# Shaping a minibinder against a YecA family protein

The starting design is a helical minibinder of 69 residues that lies against a mostly helical patch of its target, a YecA family protein from Paraglaciecola.

Target sequence: MQKFESSTHDSLNSLCESEELSGVLHPYAFIQGIIFAVAAAPEIPMPETWLPWAIKTNNQLTSTEQADNLTDILMKLLQLQLKSMSEEKIHLPIGITFNQDGHKQSSVALWCQGMLFGHSQLESVWQHAWHKMQLSDKEQMQQLQKDLSHCLYMFTTFADIPLAIKQAEERGNDQLFNILPKIFFIVPTNPKNLCRTVWPIGRLFTQSV

Starting design: MRKLSLEEARKLIVLFLLNEEVRENYEDYVAYLEEMKKNAKTEEDRKDLERIIKRFKRHYKLYREIYEN

Predicted starting complex, target first:
Amino acid sequence: MQKFESSTHDSLNSLCESEELSGVLHPYAFIQGIIFAVAAAPEIPMPETWLPWAIKTNNQLTSTEQADNLTDILMKLLQLQLKSMSEEKIHLPIGITFNQDGHKQSSVALWCQGMLFGHSQLESVWQHAWHKMQLSDKEQMQQLQKDLSHCLYMFTTFADIPLAIKQAEERGNDQLFNILPKIFFIVPTNPKNLCRTVWPIGRLFTQSV
Amino acid sequence: MRKLSLEEARKLIVLFLLNEEVRENYEDYVAYLEEMKKNAKTEEDRKDLERIIKRFKRHYKLYREIYEN
């Protein structure tokens, strides 16, 4: 199981690093963030909606073979993500780790950016889900929205650590840079906790539909 | 369903994932591809269609497991 999942992750990374597609596709970690956002959604978007999100703006594939290879890998990765979530084995993908040294090339930052991008593309899906829950249990909806907002704020922080530090300093907090590594390793910011919070919220809506 | 060339049949693998009409008519496309295979004039075409059908069915299985279960 671990070996099979590693092989599929390696296949995506190879496409993203290939000379032919490295300028066309988002980075590996970014695409994995997109896949997480799709898997966590209250309603999983149809493949024709989300599969193109792997391609950078104003780019396109040039052959049927490229499209076949990419879509096959992306669908397999979505299936693996959903299976991992259903088995409560939620982890950041292989090779995605925190690196305080430089957020621009940090795989955690790229993953958070991809997740936030995918989530933003699903705004209408989430709004529809919240509206349906408001009709049945407004208090639970409000608590879940707060939990999701907390998770998204943490993803936003790790997606652009220099900006987060600058904004904290503008509010009078000049210590954020020194505490981020501690937040990431302790709780709730380690990789497992970031993933575990968002998935249960999305699954509540999928099961109730 | 209109006649498909071998090249068009090969594109069905990707179109299953990117085109709702292909997904909604899955059984019709499978039946058409199987008939193309039966009528293939060369062993090369027959093997190509065998591969196409296998991948098309695999995409259907993945889609069903994700979206219909």

On the binder's first helix, V14 rests against target A67 and D68, L17 against target T71 and M75, and L18 against target L51. From the second helix, R23 forms a salt bridge with target E48. The third helix brings R55, R58 and H59 to the acidic patch of target D68 and D72, then L62, Y63, I66 and Y67 to a more nonpolar surface.

All structures and binding outcomes here are computed, not measured. Each step makes swaps in the binder and is compared with the reference, the best design so far. Residues belong to the binder unless marked as the target's.

## Step 1

Is V to I at position 14, with R to Q at position 58, a favourable change for binding?

No, it is predicted to be unfavourable. I14 keeps valine's contacts with target A67 and D68 and also reaches target T64. Q58 gives up the salt bridge to target D72, along with a like-charge approach to target K76. Either the extra bulk or the lost charge could be responsible.

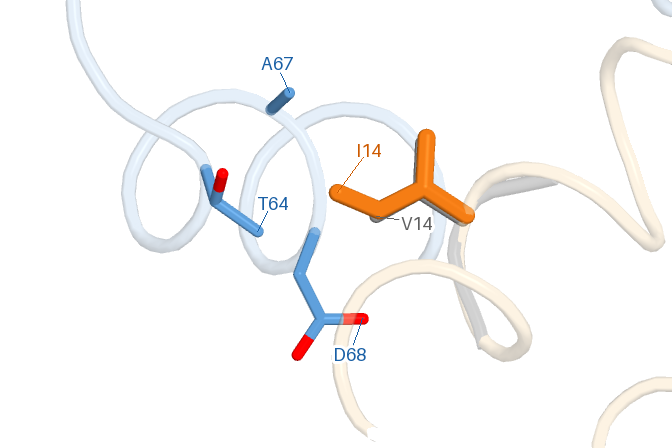
V to I at position 14 beside target T64, A67 and D68, with the old side chain gray, the new one orange and target residues blue. Throughout, dashed lines are the polar contacts of just the one model drawn; the text follows the consensus of the predictions, so the two can differ.

## Step 2

With L to K at position 18 and R to E at position 58, does the binder hold on as well as before?

No, its predicted hold is far weaker. Leucine lay against target L51, whereas K18 only grazes target E48. E58 loses the bridge to target D72, and L17 slips off target M75. Removing a hydrophobic contact while placing an acid near an acidic patch plausibly explains the decline.

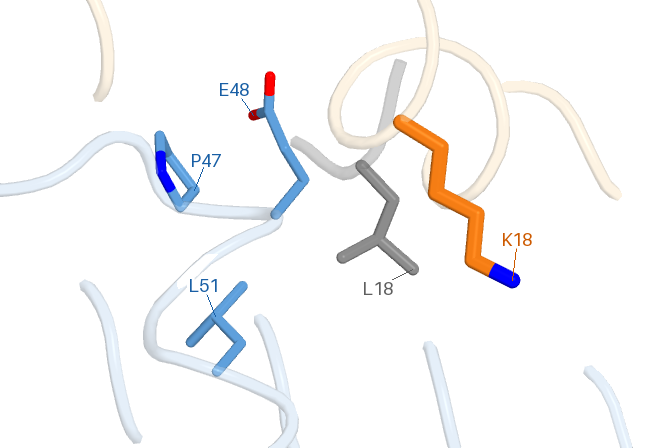
L to K at position 18, with target P47, E48 and L51.

## Step 3

Do E to K at position 20 and Y to V at position 67 make a stronger binder than the reference?

No, the variant is predicted to be much weaker, and it cannot be placed reliably on the target. In the reference, Y67 lies along target I44, P45, M46 and P47 and hydrogen-bonds to target W50 and the backbone of target P45. Valine has neither the ring nor the hydroxyl for this. Lysine might relieve the repulsion between E20 and target E48, but any benefit is hidden.

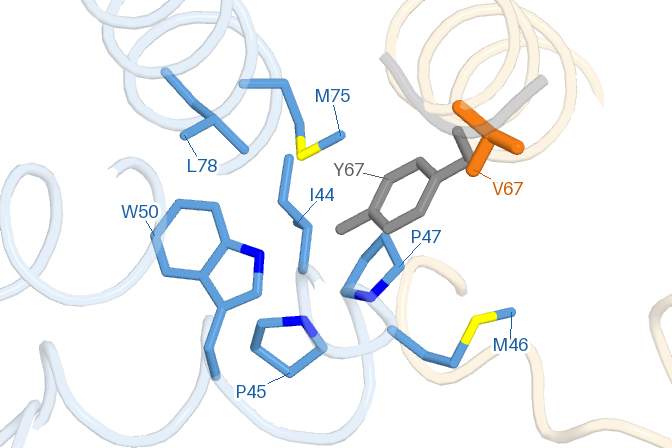
Y to V at position 67, with target I44 through P47 and W50.

## Step 4

What is the expected outcome of R to Y at position 23 with R to K at position 58?

Binding is likely to be greatly impaired relative to the reference. The arginines formed salt bridges with target E48 and D72, respectively. Lysine keeps its charge while tyrosine cannot, which casts some suspicion on position 23, but there is no dependable bound structure in which to check.

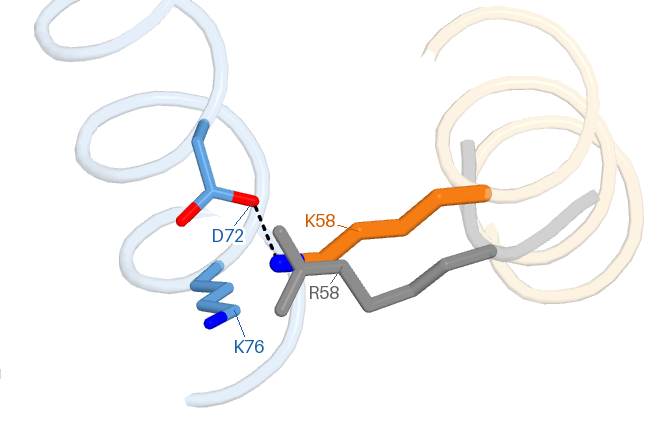
R to K at position 58, with target D72 and K76.

## Step 5

A colleague asks whether L to S at position 17 with Y to M at position 67 binds better or worse than the reference. What is your opinion?

It is predicted to bind far worse, and its placement is uncertain. Serine is probably too small and polar to replace leucine against target T71 and M75. Methionine is hydrophobic but lacks tyrosine's flat ring and hydrogen-bonding hydroxyl. Both losses may contribute.

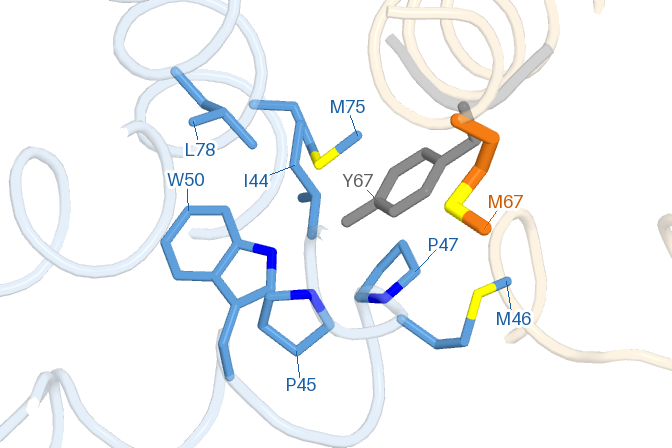
Y to M at position 67, laid onto the earlier design's pose, with target I44 through P47 and W50.

## Step 6

What do I to P at position 13 and Y to V at position 32 do to affinity?

They raise the predicted affinity, and this variant becomes the reference. Position 13 only brushes target D68 before and after, and position 32 makes no lasting contact. Elsewhere, R55 now nestles against target D68 and D72, H59 settles against target D72, and R58 no longer sits close to the positive target K76. Proline often bends a helix, so a small adjustment of the fold may improve the fit, though neither swap is tested alone.

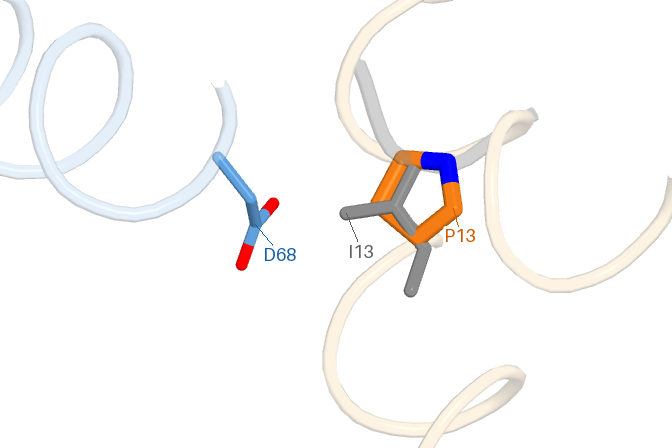
I to P at position 13, with target D68.

## Step 7

Could you say whether R to E at position 55 with R to N at position 58 is favourable for binding?

The prediction is unfavourable. R55 formed salt bridges with target D68 and D72, and E55 now faces those acids with a negative charge of its own. N58 also lets go of target D72. Attraction turning into repulsion is a likely explanation.

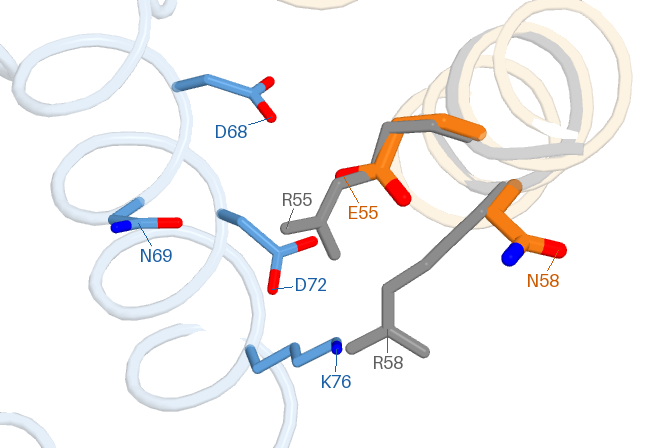
R to E at position 55 and R to N at position 58, with target D68, N69, D72 and K76.

## Step 8

After Y to L at position 63 and Y to W at position 67, does the binder hold on as well as before?

No, it is expected to hold on far less well, and no convincing bound arrangement emerges. Y63 covered target M46 and P47, next to Y67. Aromatic rings stack well against proline, so replacing one ring with leucine while enlarging the other may spoil the fit.

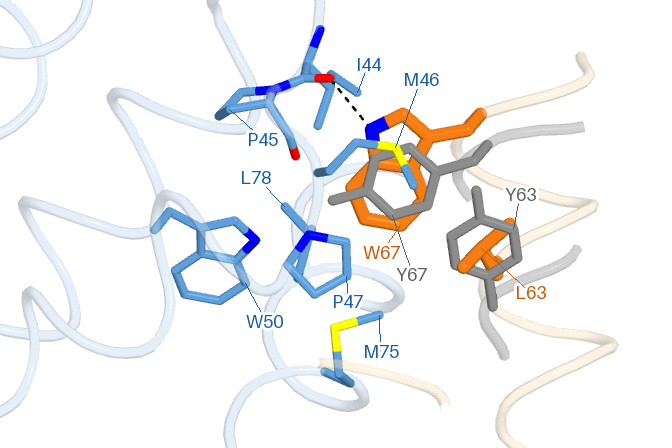
Y to L at position 63 and Y to W at position 67, with target I44 through P47 and W50.

## Step 9

Is the variant with H to R at position 59 and Y to W at position 67 a stronger binder than the reference?

No, it is computed to be much weaker. H59 hydrogen-bonded to target D72. R59 instead bridges target D68 and D72, while R55 loses its packing there and its bridge to target D72, suggesting that the arginines compete. W67 still covers target I44 through P47, hydrogen-bonds to the backbone there and reaches target M75, but the bond to target W50 is gone. New contacts need not repay those they displace.

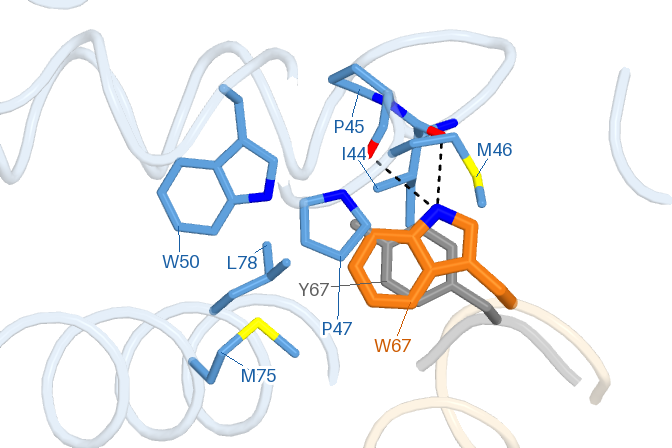
Y to W at position 67, with target I44 through P47, W50 and M75.

## Step 10

What outcome should we expect from L to H at position 17 with R to Y at position 23?

Binding is likely to be much poorer than the reference's. H17 leaves target T71 and M75, Y23 cannot replace the bridge to target E48, and neither finds another steady partner. L18 also comes away from target L51, so this side of the interface appears to loosen.

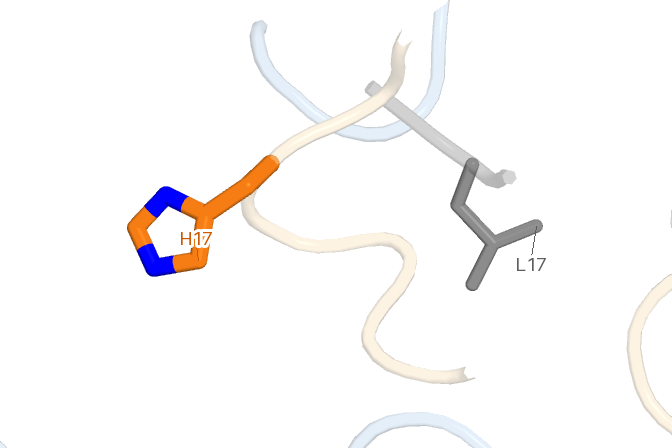
L to H at position 17, with the old binder laid onto the new pose and no target residue near enough to draw.

## Step 11

A colleague wonders how L to Y at position 18 with R to M at position 23 compares with the reference. What would you say?

It is predicted to bind far more poorly. Y18 keeps the contact with target L51 and spreads onto target E48 and P52, but M23 loses the bridge to target E48. Farther off, target D72 loses its bridge with R55 and its hydrogen bond with H59. The added packing seems a poor trade for these polar interactions.

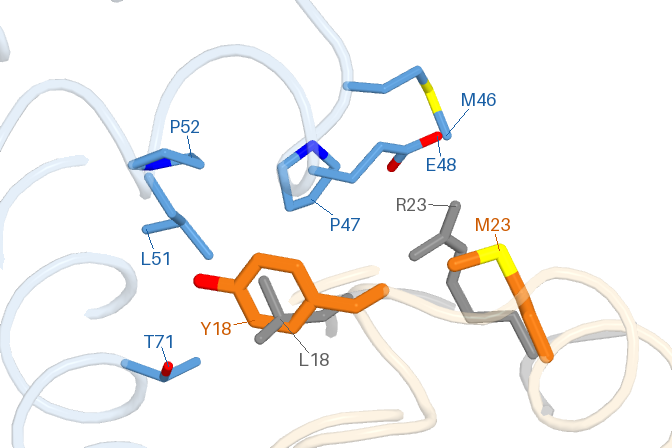
L to Y at position 18 and R to M at position 23, with target residues including E48, L51 and P52.

## Step 12

What do R to H at position 23 and R to K at position 58 do to affinity?

They lower the predicted affinity. Histidine, shorter and mostly uncharged, loses the bridge to target E48 and only skims target M46. K58 keeps the bridge to target D72 but approaches the like charge of target K76. L17 gains contacts, while H59 parts from target D72 and I66 from target L82. Every variant lacking R23 has fallen behind, which suggests that its bridge matters, although each carries a second swap.

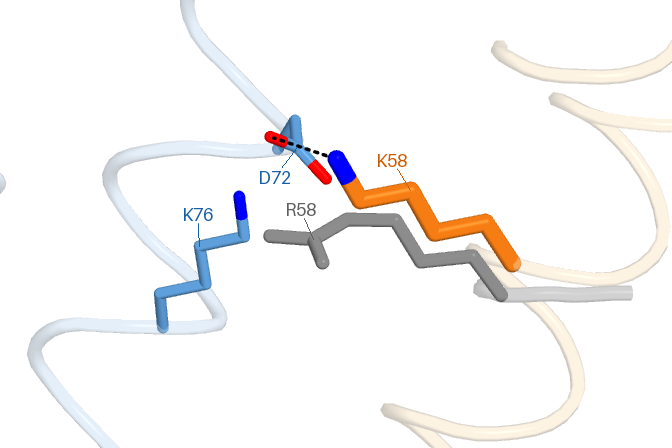
R to K at position 58, with target D72 and K76.

## Step 13

Is R to N at position 58, with Y to F at position 63, a favourable change for binding?

It is predicted to be about neutral, and the reference stays. F63 covers target M46 and P47 as tyrosine did, so the hydroxyl looks dispensable. N58 loses the bridge to target D72 at no evident net cost. This hints that the partner swaps mattered more in earlier steps that changed R58, especially step 7, which also had N58.

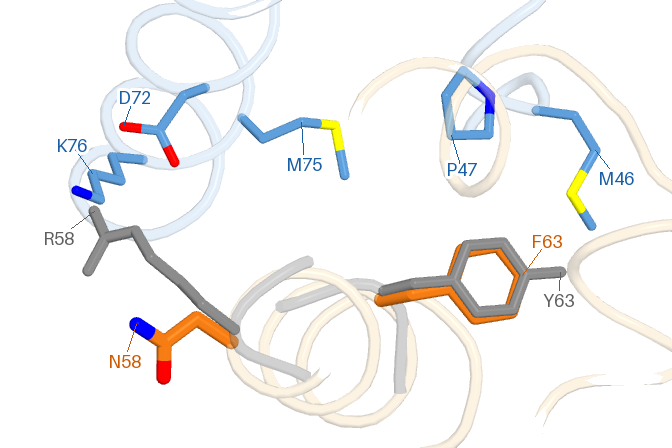
Y to F at position 63 and R to N at position 58, with target M46, P47, D72, M75 and K76.

## Step 14

With R to G at position 55 and Y to Q at position 67, does the binder hold on as well as before?

No, its modelled hold is far weaker, with no trustworthy position on the target. Glycine has no side chain to pair with target D68 and D72 and may loosen the helix. Glutamine can form hydrogen bonds but offers no ring to lay along target I44 through P47.

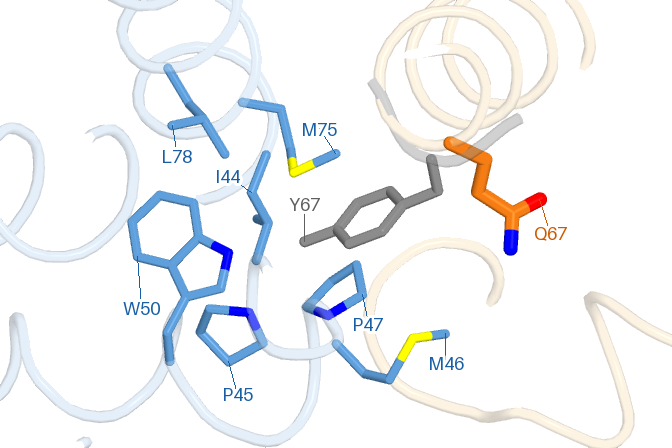
Y to Q at position 67, laid onto the earlier design's pose, with target I44 through P47 and W50.

## Step 15

Do R to K at position 55 and I to T at position 66 make a stronger binder than the reference?

No, predicted binding is much weaker. K55 bridges only target D68, where arginine's broad charged group also engaged target D72. I66 fitted among target I44, L78, Q79 and L82, while the smaller, polar threonine keeps only target L78. L62 also loses target Q79. Preserving charge and branching apparently does not preserve the fit.

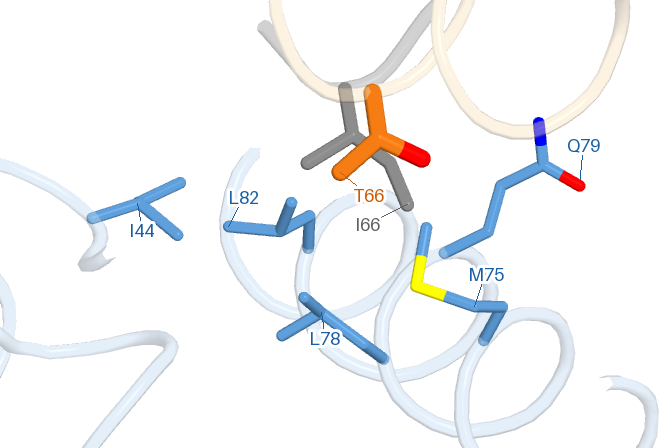
I to T at position 66, with target I44, M75, L78, Q79 and L82.

## Step 16

What is the expected outcome of Y to D at position 29 with E to V at position 68?

Binding is likely improved, and this variant becomes the reference. Neither position touches the target consistently before or after, so the contacts do not explain the gain.

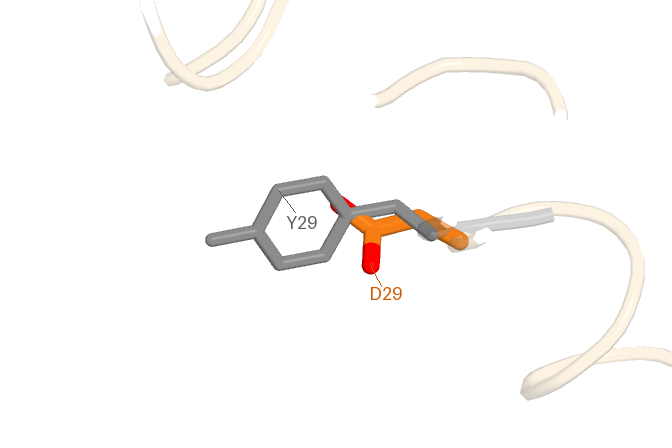
Y to D at position 29, with no target residue near enough to draw.

## The resulting design

The best design comes from step 16 and is predicted to bind far better than the start. It carries I to P at position 13, Y to D at position 29, Y to V at position 32 and E to V at position 68.

Final design: MRKLSLEEARKLPVLFLLNEEVRENYEDDVAVLEEMKKNAKTEEDRKDLERIIKRFKRHYKLYREIYVN

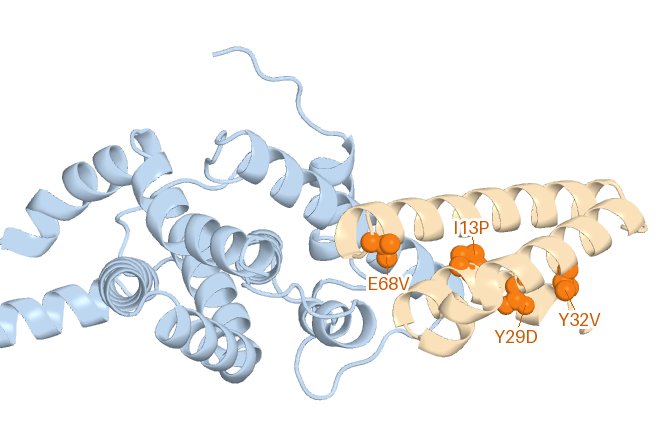
The final complex, with the target pale blue, the binder pale orange and side chains that differ from the start as orange spheres.

## What this target wants

The predictions favour keeping the main contact residues, since both gains come from swaps at the edge of the interface or outside it. Because swaps come in pairs, the needs of individual positions remain inferences.

Against target I44 through P47, they favour tyrosine at position 67, whose ring and hydroxyl combine packing with hydrogen bonds to target P45 and W50, and tyrosine or phenylalanine at 63. They favour aliphatic side chains for the other nonpolar contacts: valine at 14, leucine at 17 and 18, and isoleucine at 66.

For the acidic surface, they favour arginine at 23 facing target E48, arginine at 55 spanning target D68 and D72, and histidine at 59 beside target D72. Position 58 seems more forgiving. They argue against acids facing that patch, an additional arginine at 59, polar replacements for the hydrophobic contacts, and every tested substitute for Y67, even the larger tryptophan.